# A minibinder against a methionine-centered site on an EIIB domain

A methionine on one of the target's helices sits at the heart of this site, with small residues beside it and tyrosines and charged side chains farther out. The target is the phosphotransferase system EIIB component type 2/3 domain-containing protein of Vagococcus acidifermentans, and the binder has 88 residues. All structures and binding effects described here are computed, and none has been measured.

Target sequence: MIESRMPVSTEKIKQIVVVCYSGMATSAMGASILSRLCKEAGVDLPIHYQSVWQVDDDEGLLVVTQPELMQLAHERLPKAQTYVVANGLDYAGYAALAAMLSCPQTES

Starting binder: DIIRNFFKGGKARGILYMFRNGKYVDSSDAFIVKSAKYMRNIIEPAKDFIRDHSDSKNPSVDLVRKGDVLTVTVSDDKYAFVFVLTRQ

A model of the two together, with the target as the first chain:
């Protein structure tokens, strides 16, 4: 029963896009918050911000979204993985993501 | 410390406005700023954005308080992030 590997969505991630629906300002800020936190955690992934309507679906994409956009993101971007923050300036939510990405899997 | 004193009265409701090349780009929905620490934790990434997307190495931070309203402007000659905070 030694399952050392979580279902590791994070190890397949090649880039991150922070999206919002109601305004580009919060996705721009969210991307910068996450970039700073990832840099501090030693995570070296490209982080961008974009309107949810402009994102191209990809298997290596992690979409950082808000609860009100989760259904739309899943529908438009079925290949991508999603991570939900409480709002575009949810520092604690971004910090949790950066921590998760800094330890994408545990090899047992 | 103007930010710390502002949050002694509790949390604030904020709106973020973004400007590019002097023109309004967009604004956020209302959000809650729980503390001075929270506000500082978003000021620094705002400076990072400007450093990353502008030639400026030294974005400025301007703080203006009028009663229950604190306006925090993080900007250079190309970008501005204006946080308007109203105590609850």
């Amino acid at each position: 029963m030694i399952e050392s590997r979580m279902p590791v969505s994070t190890e397949k991630i090649k880039q991150i896009v922070v999206v919002c629906y109601s305004g580009m300002a919060t996705s721009a800020m969210g991307a910068s918050i996450l970039s700073r936190l990832c840099k501090e955690a030693g995570v070296d992934l490209p982080i961008h911000y974009q309107s949810v309507w402009q994102v191209d679906d990809d298997e290596g994409l992690l979409v950082v979204t808000q609860p009100e956009l989760m259904q739309l993101a899943h529908e438009r971007l079925p290949k991508a993985q999603t991570y939900v923050v409480a709002n575009g300036l949810d520092y604690a939510g971004y910090a949790a993501l950066a921590a998760m990405l800094s330890c994408p899997q545990t090899e047992s | 410390d103007i930010i710390r004193n502002f949050f002694k009265g509790g949390k604030a409701r904020g709106i973020l406005y973004m400007f590019r090349n002097g023109k309004y780009v967009d604004s956020s929905d209302a959000f809650i700023v729980k503390s001075a620490k929270y506000m500082r934790n978003i000021i620094e990434p705002a400076k990072d954005f400007i450093r990353d997307h502008s030639d400026s190495k030294n974005p400025s931070v301007d703080l203006v308080r009028k009663g229950d309203v604190l306006t925090v402007t993080v900007s250079d000659d190309k970008y501005a992030f204006v946080f308007v905070l109203t105590r609850q």

The starting binder covers that methionine, target M29, with L16, F81 and F83 from its strands and A46 from its second helix. This helix also runs past target S32, I33 and R36 toward Y91. Each design applies a few swaps to the current lead, initially the starting binder.

## The hydrophobic face and its rim

The first design combines F31->Q, D48->Y and F83->W. Binder F31 rests on target L89, D48 forms a salt bridge with target R36, and F83 lies against target M29. The swaps seem to diminish predicted affinity greatly. No reliable bound structure emerges, so lost hydrophobic contact, lost charge pairing and crowding by tryptophan all remain possible causes.

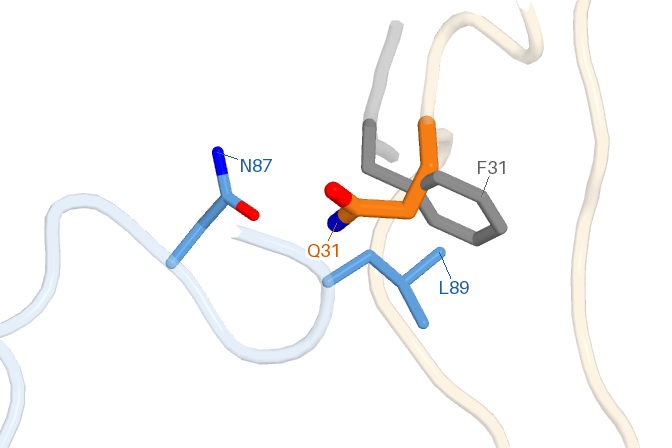
F31->Q beside target N87 and L89, with the old side chain gray, the new one orange and target residues blue. Only one of the repeated predictions is pictured each time, with dashes for its possible hydrogen bonds; only those that persist from model to model count as bonds in the text.

Next come Y38->H, F49->T and F83->D. Binder Y38 hydrogen-bonds to the backbone of target L89, while F49 touches target A28 and Y49, and F83 meets M29. The variant's predicted engagement with the target fades sharply. Its placement is uncertain, but polar groups at 49 and 83 would plausibly be costly to bury against nonpolar surface.

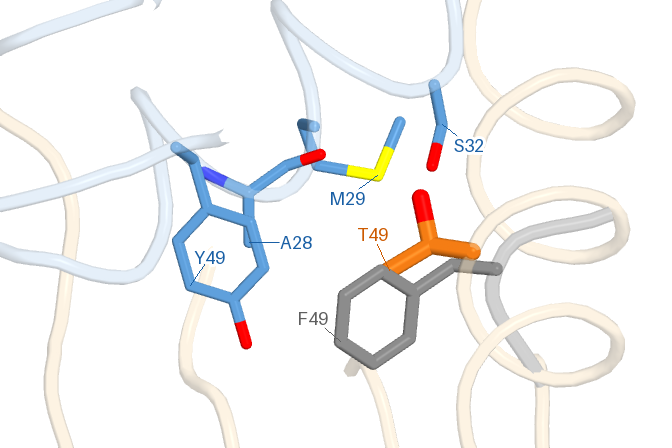
F49->T near target A28, M29, S32 and Y49, with the variant laid onto the earlier design's pose.

N41->E, F49->Y and F81->E replace the binder residues touching target Y91, A28 and Y49, and M29, respectively. In the model, they weaken binding considerably. E41 still meets target Y91, but the binder's new tyrosine keeps only A28, and E81 merely grazes M29. Binder L16 also leaves target A25, and E44 loses its salt bridge to target R36. A carboxylate is probably a poor cover for methionine.

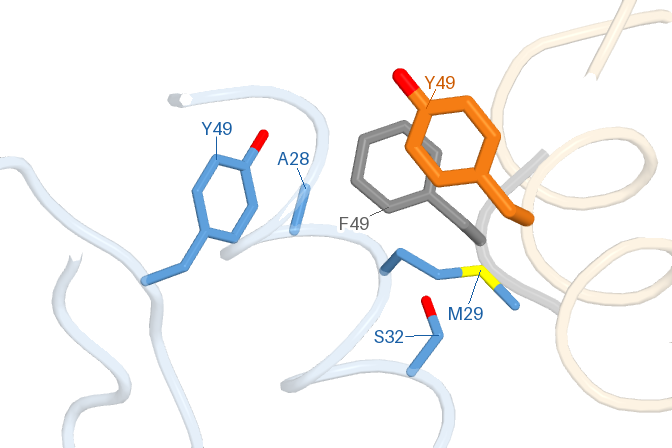
Binder F49->Y among target A28, M29, S32 and Y49.

L16->G, F49->E and F83->R alter the binder's contacts with target A25, A28, M29 and Y49. With these in place, predicted binding is much weaker than for the current lead. The model cannot settle on a complex. Removing a leucine and introducing charges probably strips away too much hydrophobic surface, and glycine may also destabilize its strand.

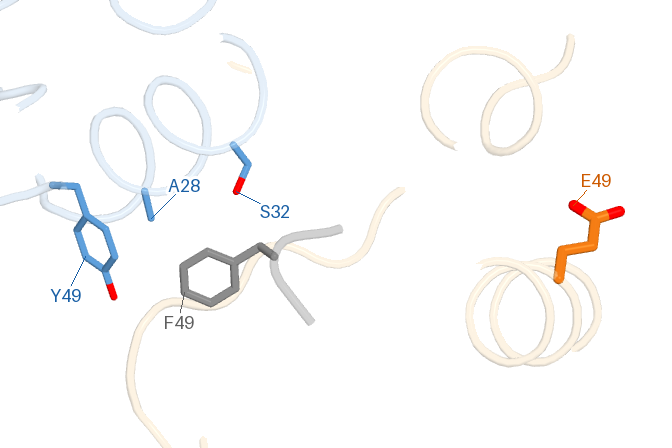
F49->E near target A28, S32 and Y49, with the variant laid onto the earlier design's pose.

## The binder's second helix

N41->Q, E44->D and D48->E each change a side chain's length by one carbon. Binder N41 touches target Y91, and both acids pair with target R36. Placed in the current lead, the swaps shift predicted binding very unfavorably. No dependable pose is found even though the charges are preserved, which suggests that reach and geometry matter here.

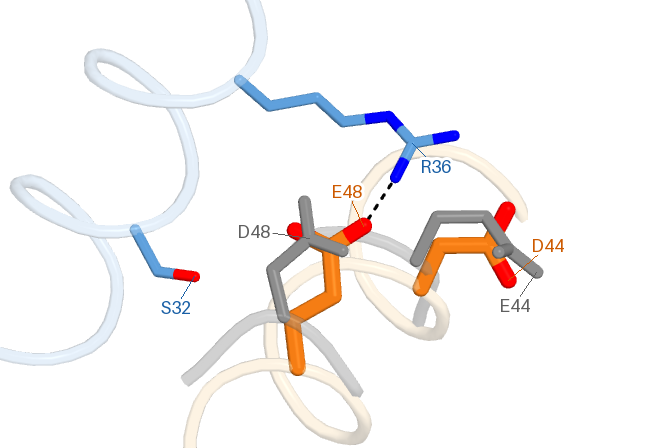
E44->D and D48->E beside target S32 and R36.

Along the same helix lie N41->R, P45->A and F49->V. Binder N41 contacts target Y91, P45 contacts S32, I33 and R36, and F49 contacts A28 and Y49. The swaps yield what is predicted to be a tighter binder, which becomes the current lead.

R41 forms a salt bridge with target E40 and both lies against and hydrogen-bonds to Y91. A45 nestles against target S32 and I33, its backbone hydrogen-bonding to S32, and V49 touches target A28 and M29. Binder H53 gains packing and a hydrogen bond with target Y49, although L16 loses its contacts and D26 its bond to the target M24 backbone. Smaller side chains may let the helix sit closer, and alanine restores the backbone NH that proline lacks, but the credit cannot be divided.

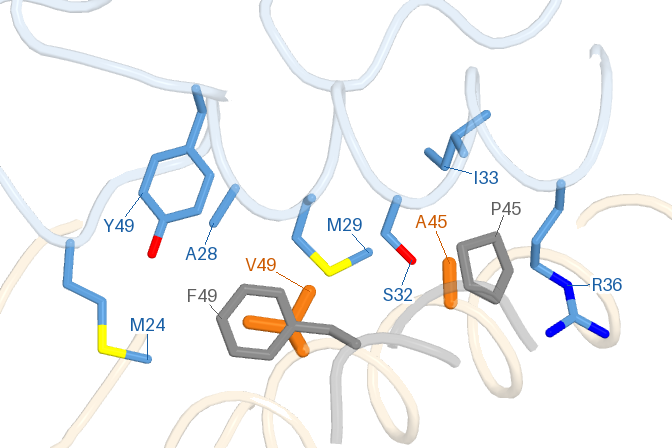
P45->A and F49->V against target M24, A28, M29, S32, I33, R36 and Y49.

## The strands and the flank around target Y91

M18->Y, D29->S and F31->D act on the binder's strands and a loop. M18 lies on target A25 and T26, D29 sits near the like-charged target E68, and F31 covers target L89. Modelled affinity seems to drop steeply. Y18 keeps only A25, while S29 and D31 barely brush the loop around target N87. Any relief of repulsion, together with new contacts from binder A45 to target M29 and D52 to target Y49, apparently fails to repay the lost packing.

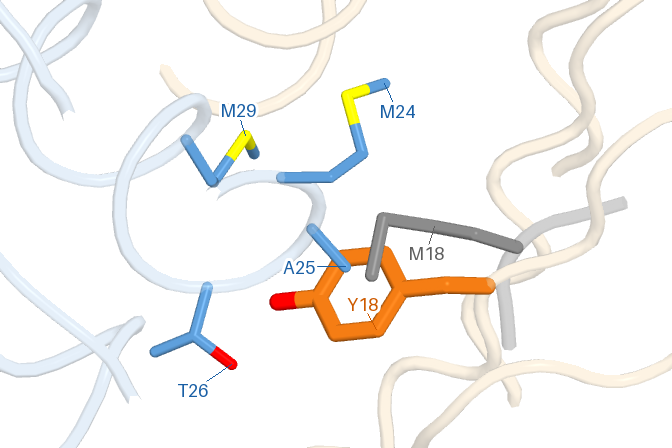
M18->Y near target M24, A25, T26 and M29.

The next design carries A30->E, R41->K and F83->M. The backbone of binder A30 hydrogen-bonds to target N87, R41 joins target E40 and Y91, and F83 now only skims M29 and L89. Engagement with the target likely falls a long way. K41 still touches Y91 but loses the salt bridge and hydrogen bond, suggesting that positive charge alone cannot replace arginine's longer, branched end. E30 loses the N87 bond, M83 makes no lasting contact, and binder A45 leaves target S32 and I33, despite new packing on M24 and M29.

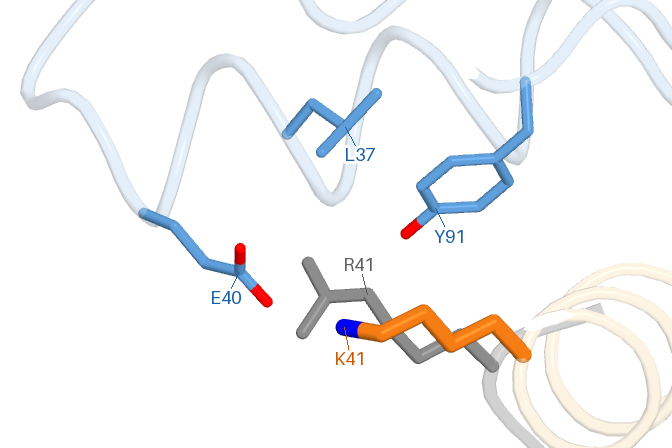
R41->K beside target L37, E40 and Y91.

S28->E, F31->M and Y38->F change binder residues resting on target T26, L89 and Y91, respectively. They are predicted to weaken binding severely. With no credible complex to inspect, the cause is unclear, although a long, charged glutamate may fit poorly where serine sat.

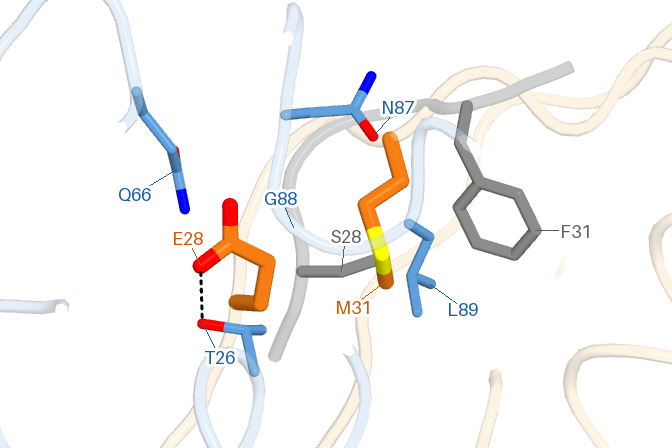
S28->E and F31->M near target T26, Q66, N87, G88 and L89.

In S27->N, R41->Y and E44->N, binder S27 and E44 only graze target T26 and R36, whereas R41 holds E40 and Y91. Computed binding is far weaker than for the current lead. Y41 touches target R36, L37 and Y91 and hydrogen-bonds to E40, but cannot form a salt bridge. N44 meets target R36, N27 has no stable partner, and binder L16 regains M29 as A45 leaves S32. The added contacts probably do not make up for the lost charge pair.

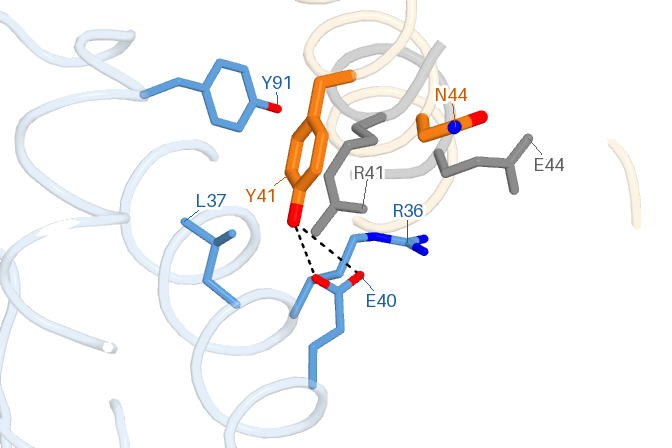
R41->Y and E44->N among target R36, L37, E40 and Y91.

K37->E and Y38->W affect neighboring binder residues: K37 has no persistent target contact, and Y38 leans on target Y91. Together they shift predicted binding favorably, and this design becomes the current lead. W38 spreads over target Y91 and A92, while E37 stays out of contact. The broader ring is a plausible cause, though the charge reversal could contribute indirectly.

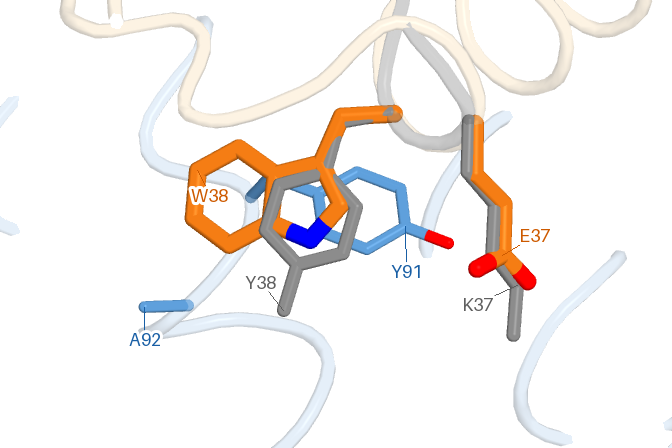
Y38->W and K37->E near target Y91 and A92.

## The target surface from M24 to I33

A30->Y and A46->M enlarge two binder alanines, the first bonded through its backbone to target N87 and the second touching target M29. The result is predicted to be a much looser binder. No convincing pose is obtained, perhaps because one or both positions lack room.

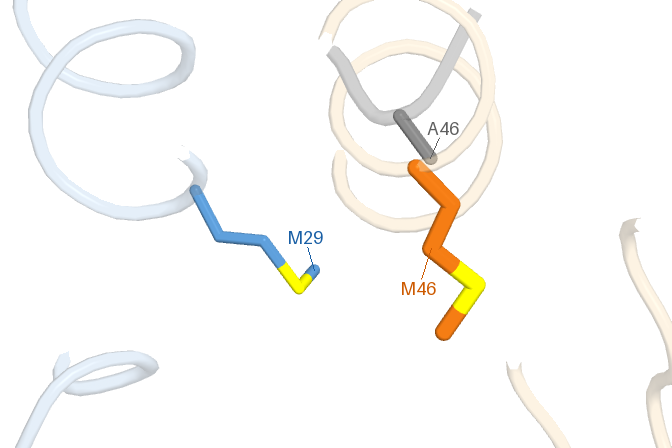
A46->M beside target M29.

V25->Y, F31->L and A45->G follow. Binder V25 scarcely reaches target M24, F31 covers target L89, and A45 sits against target S32 and I33. Predicted affinity seems to decline drastically. The bound arrangement is unresolved, but glycine removes a packing methyl group and tends to loosen helices, and leucine offers less surface than phenylalanine.

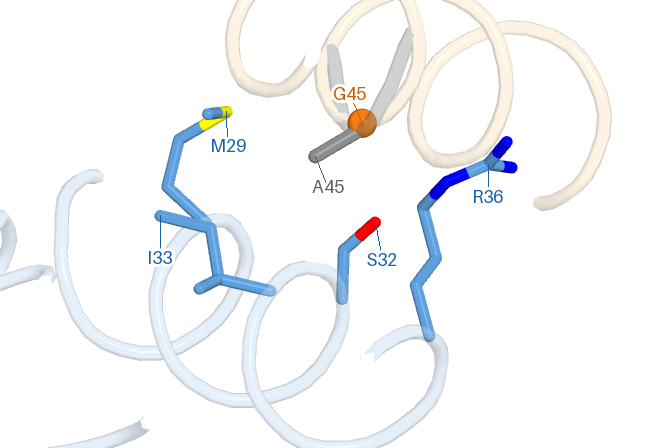
A45->G near target M29, S32, I33 and R36, with the variant laid onto the earlier design's pose.

Another design combines G14->A, D26->E and W38->I. Binder G14 makes no regular target contact, D26 touches target A25, and W38 spans target Y91 and A92. Engagement with the target likely intensifies, making this the current lead. The longer E26 hydrogen-bonds to target T26, and I38 keeps Y91, so an aromatic ring appears dispensable there. Target A92 and binder A30's bond to N87 are given up. A14 stays out of contact but may steady its strand, and no single swap can claim the gain.

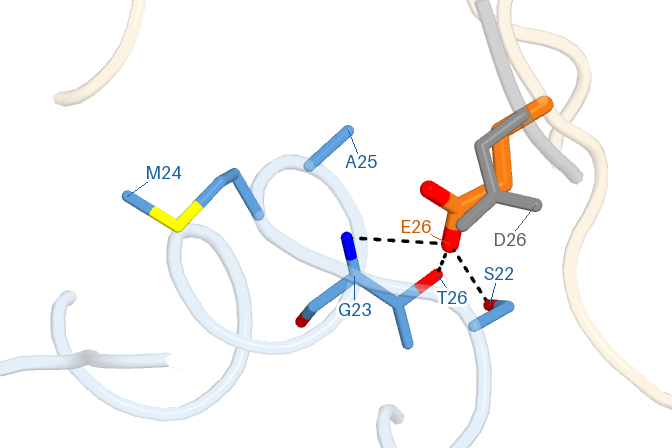
D26->E beside target S22, G23, M24, A25 and T26.

M18->F, I38->E and K47->S replace a binder methionine on target A25 and T26, an isoleucine on target Y91, and a lysine without a steady partner. The swaps weaken modelled binding substantially. F18 loses T26, as tyrosine did, suggesting that a flexible chain fits better than a ring. E38 still touches Y91 but is much less hydrophobic, and S47 remains unengaged. Binder A45 loses target S32, which bonds to D48 instead, while L16 and E44 pick up target L89 and R36.

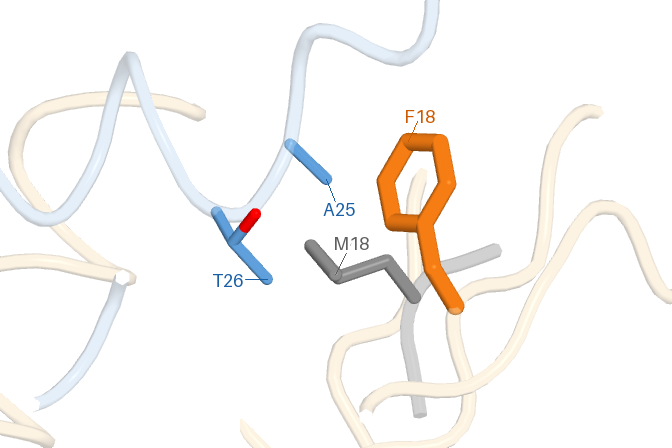
M18->F beside target A25 and T26.

K34->G and A46->N change a binder loop residue with no consistent target contact and the alanine on target M29. Predicted binding is weaker than for the current lead. G34 stays out of contact and N46 still touches M29, but binder F81 no longer does. The larger, polar amide may disturb this hydrophobic cluster, although added loop flexibility could also matter.

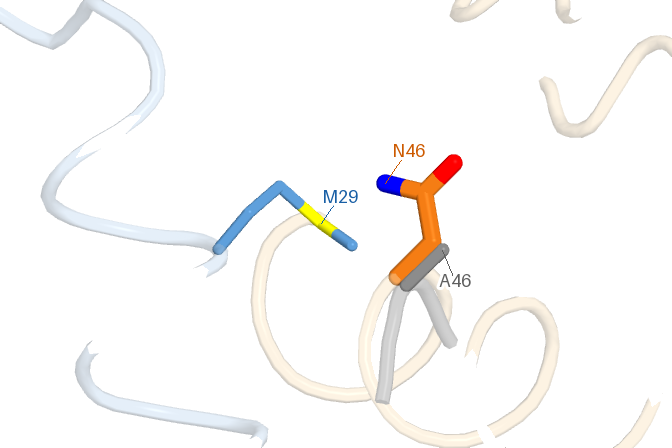
A46->N beside target M29.

## What the site asks of a binder

The best design overall carries G14->A, D26->E, K37->E, Y38->I (by way of tryptophan), N41->R, P45->A and F49->V. It is predicted to bind far better than the starting binder, with a confidently modelled interface.

Final binder: DIIRNFFKGGKARAILYMFRNGKYVESSDAFIVKSAEIMRRIIEAAKDVIRDHSDSKNPSVDLVRKGDVLTVTVSDDKYAFVFVLTRQ

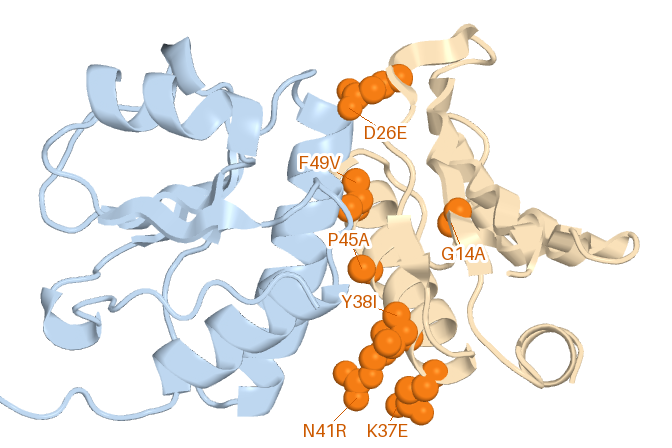
The whole final complex, with the target pale blue, the binder pale orange and side chains that differ from the start as orange spheres.

Because the swaps came in groups, preferences at single positions are inferences. The predictions favor a compact, nonpolar helix face against target A28, M29, S32 and I33: alanine at binder positions 45 and 46 and valine at 49, with F81 also covering M29. Around this core they favor flexible M18 on target A25 and T26, F31 on target L89, and a hydrophobic residue at 38, such as isoleucine or tryptophan, on target Y91.

At the rim, they favor arginine at binder position 41 for target E40 and Y91, D48 for target R36, E26 for target T26, and H53 for target Y49. Like charges persist between binder D29 and target E68, and between binder R51 and target R36, with no evidence that removing them helps. The predictions argue against charged residues on the hydrophobic contacts, rings at 18, glycine at 45, larger side chains at 46, and treating similar residues, such as lysine and arginine, as interchangeable.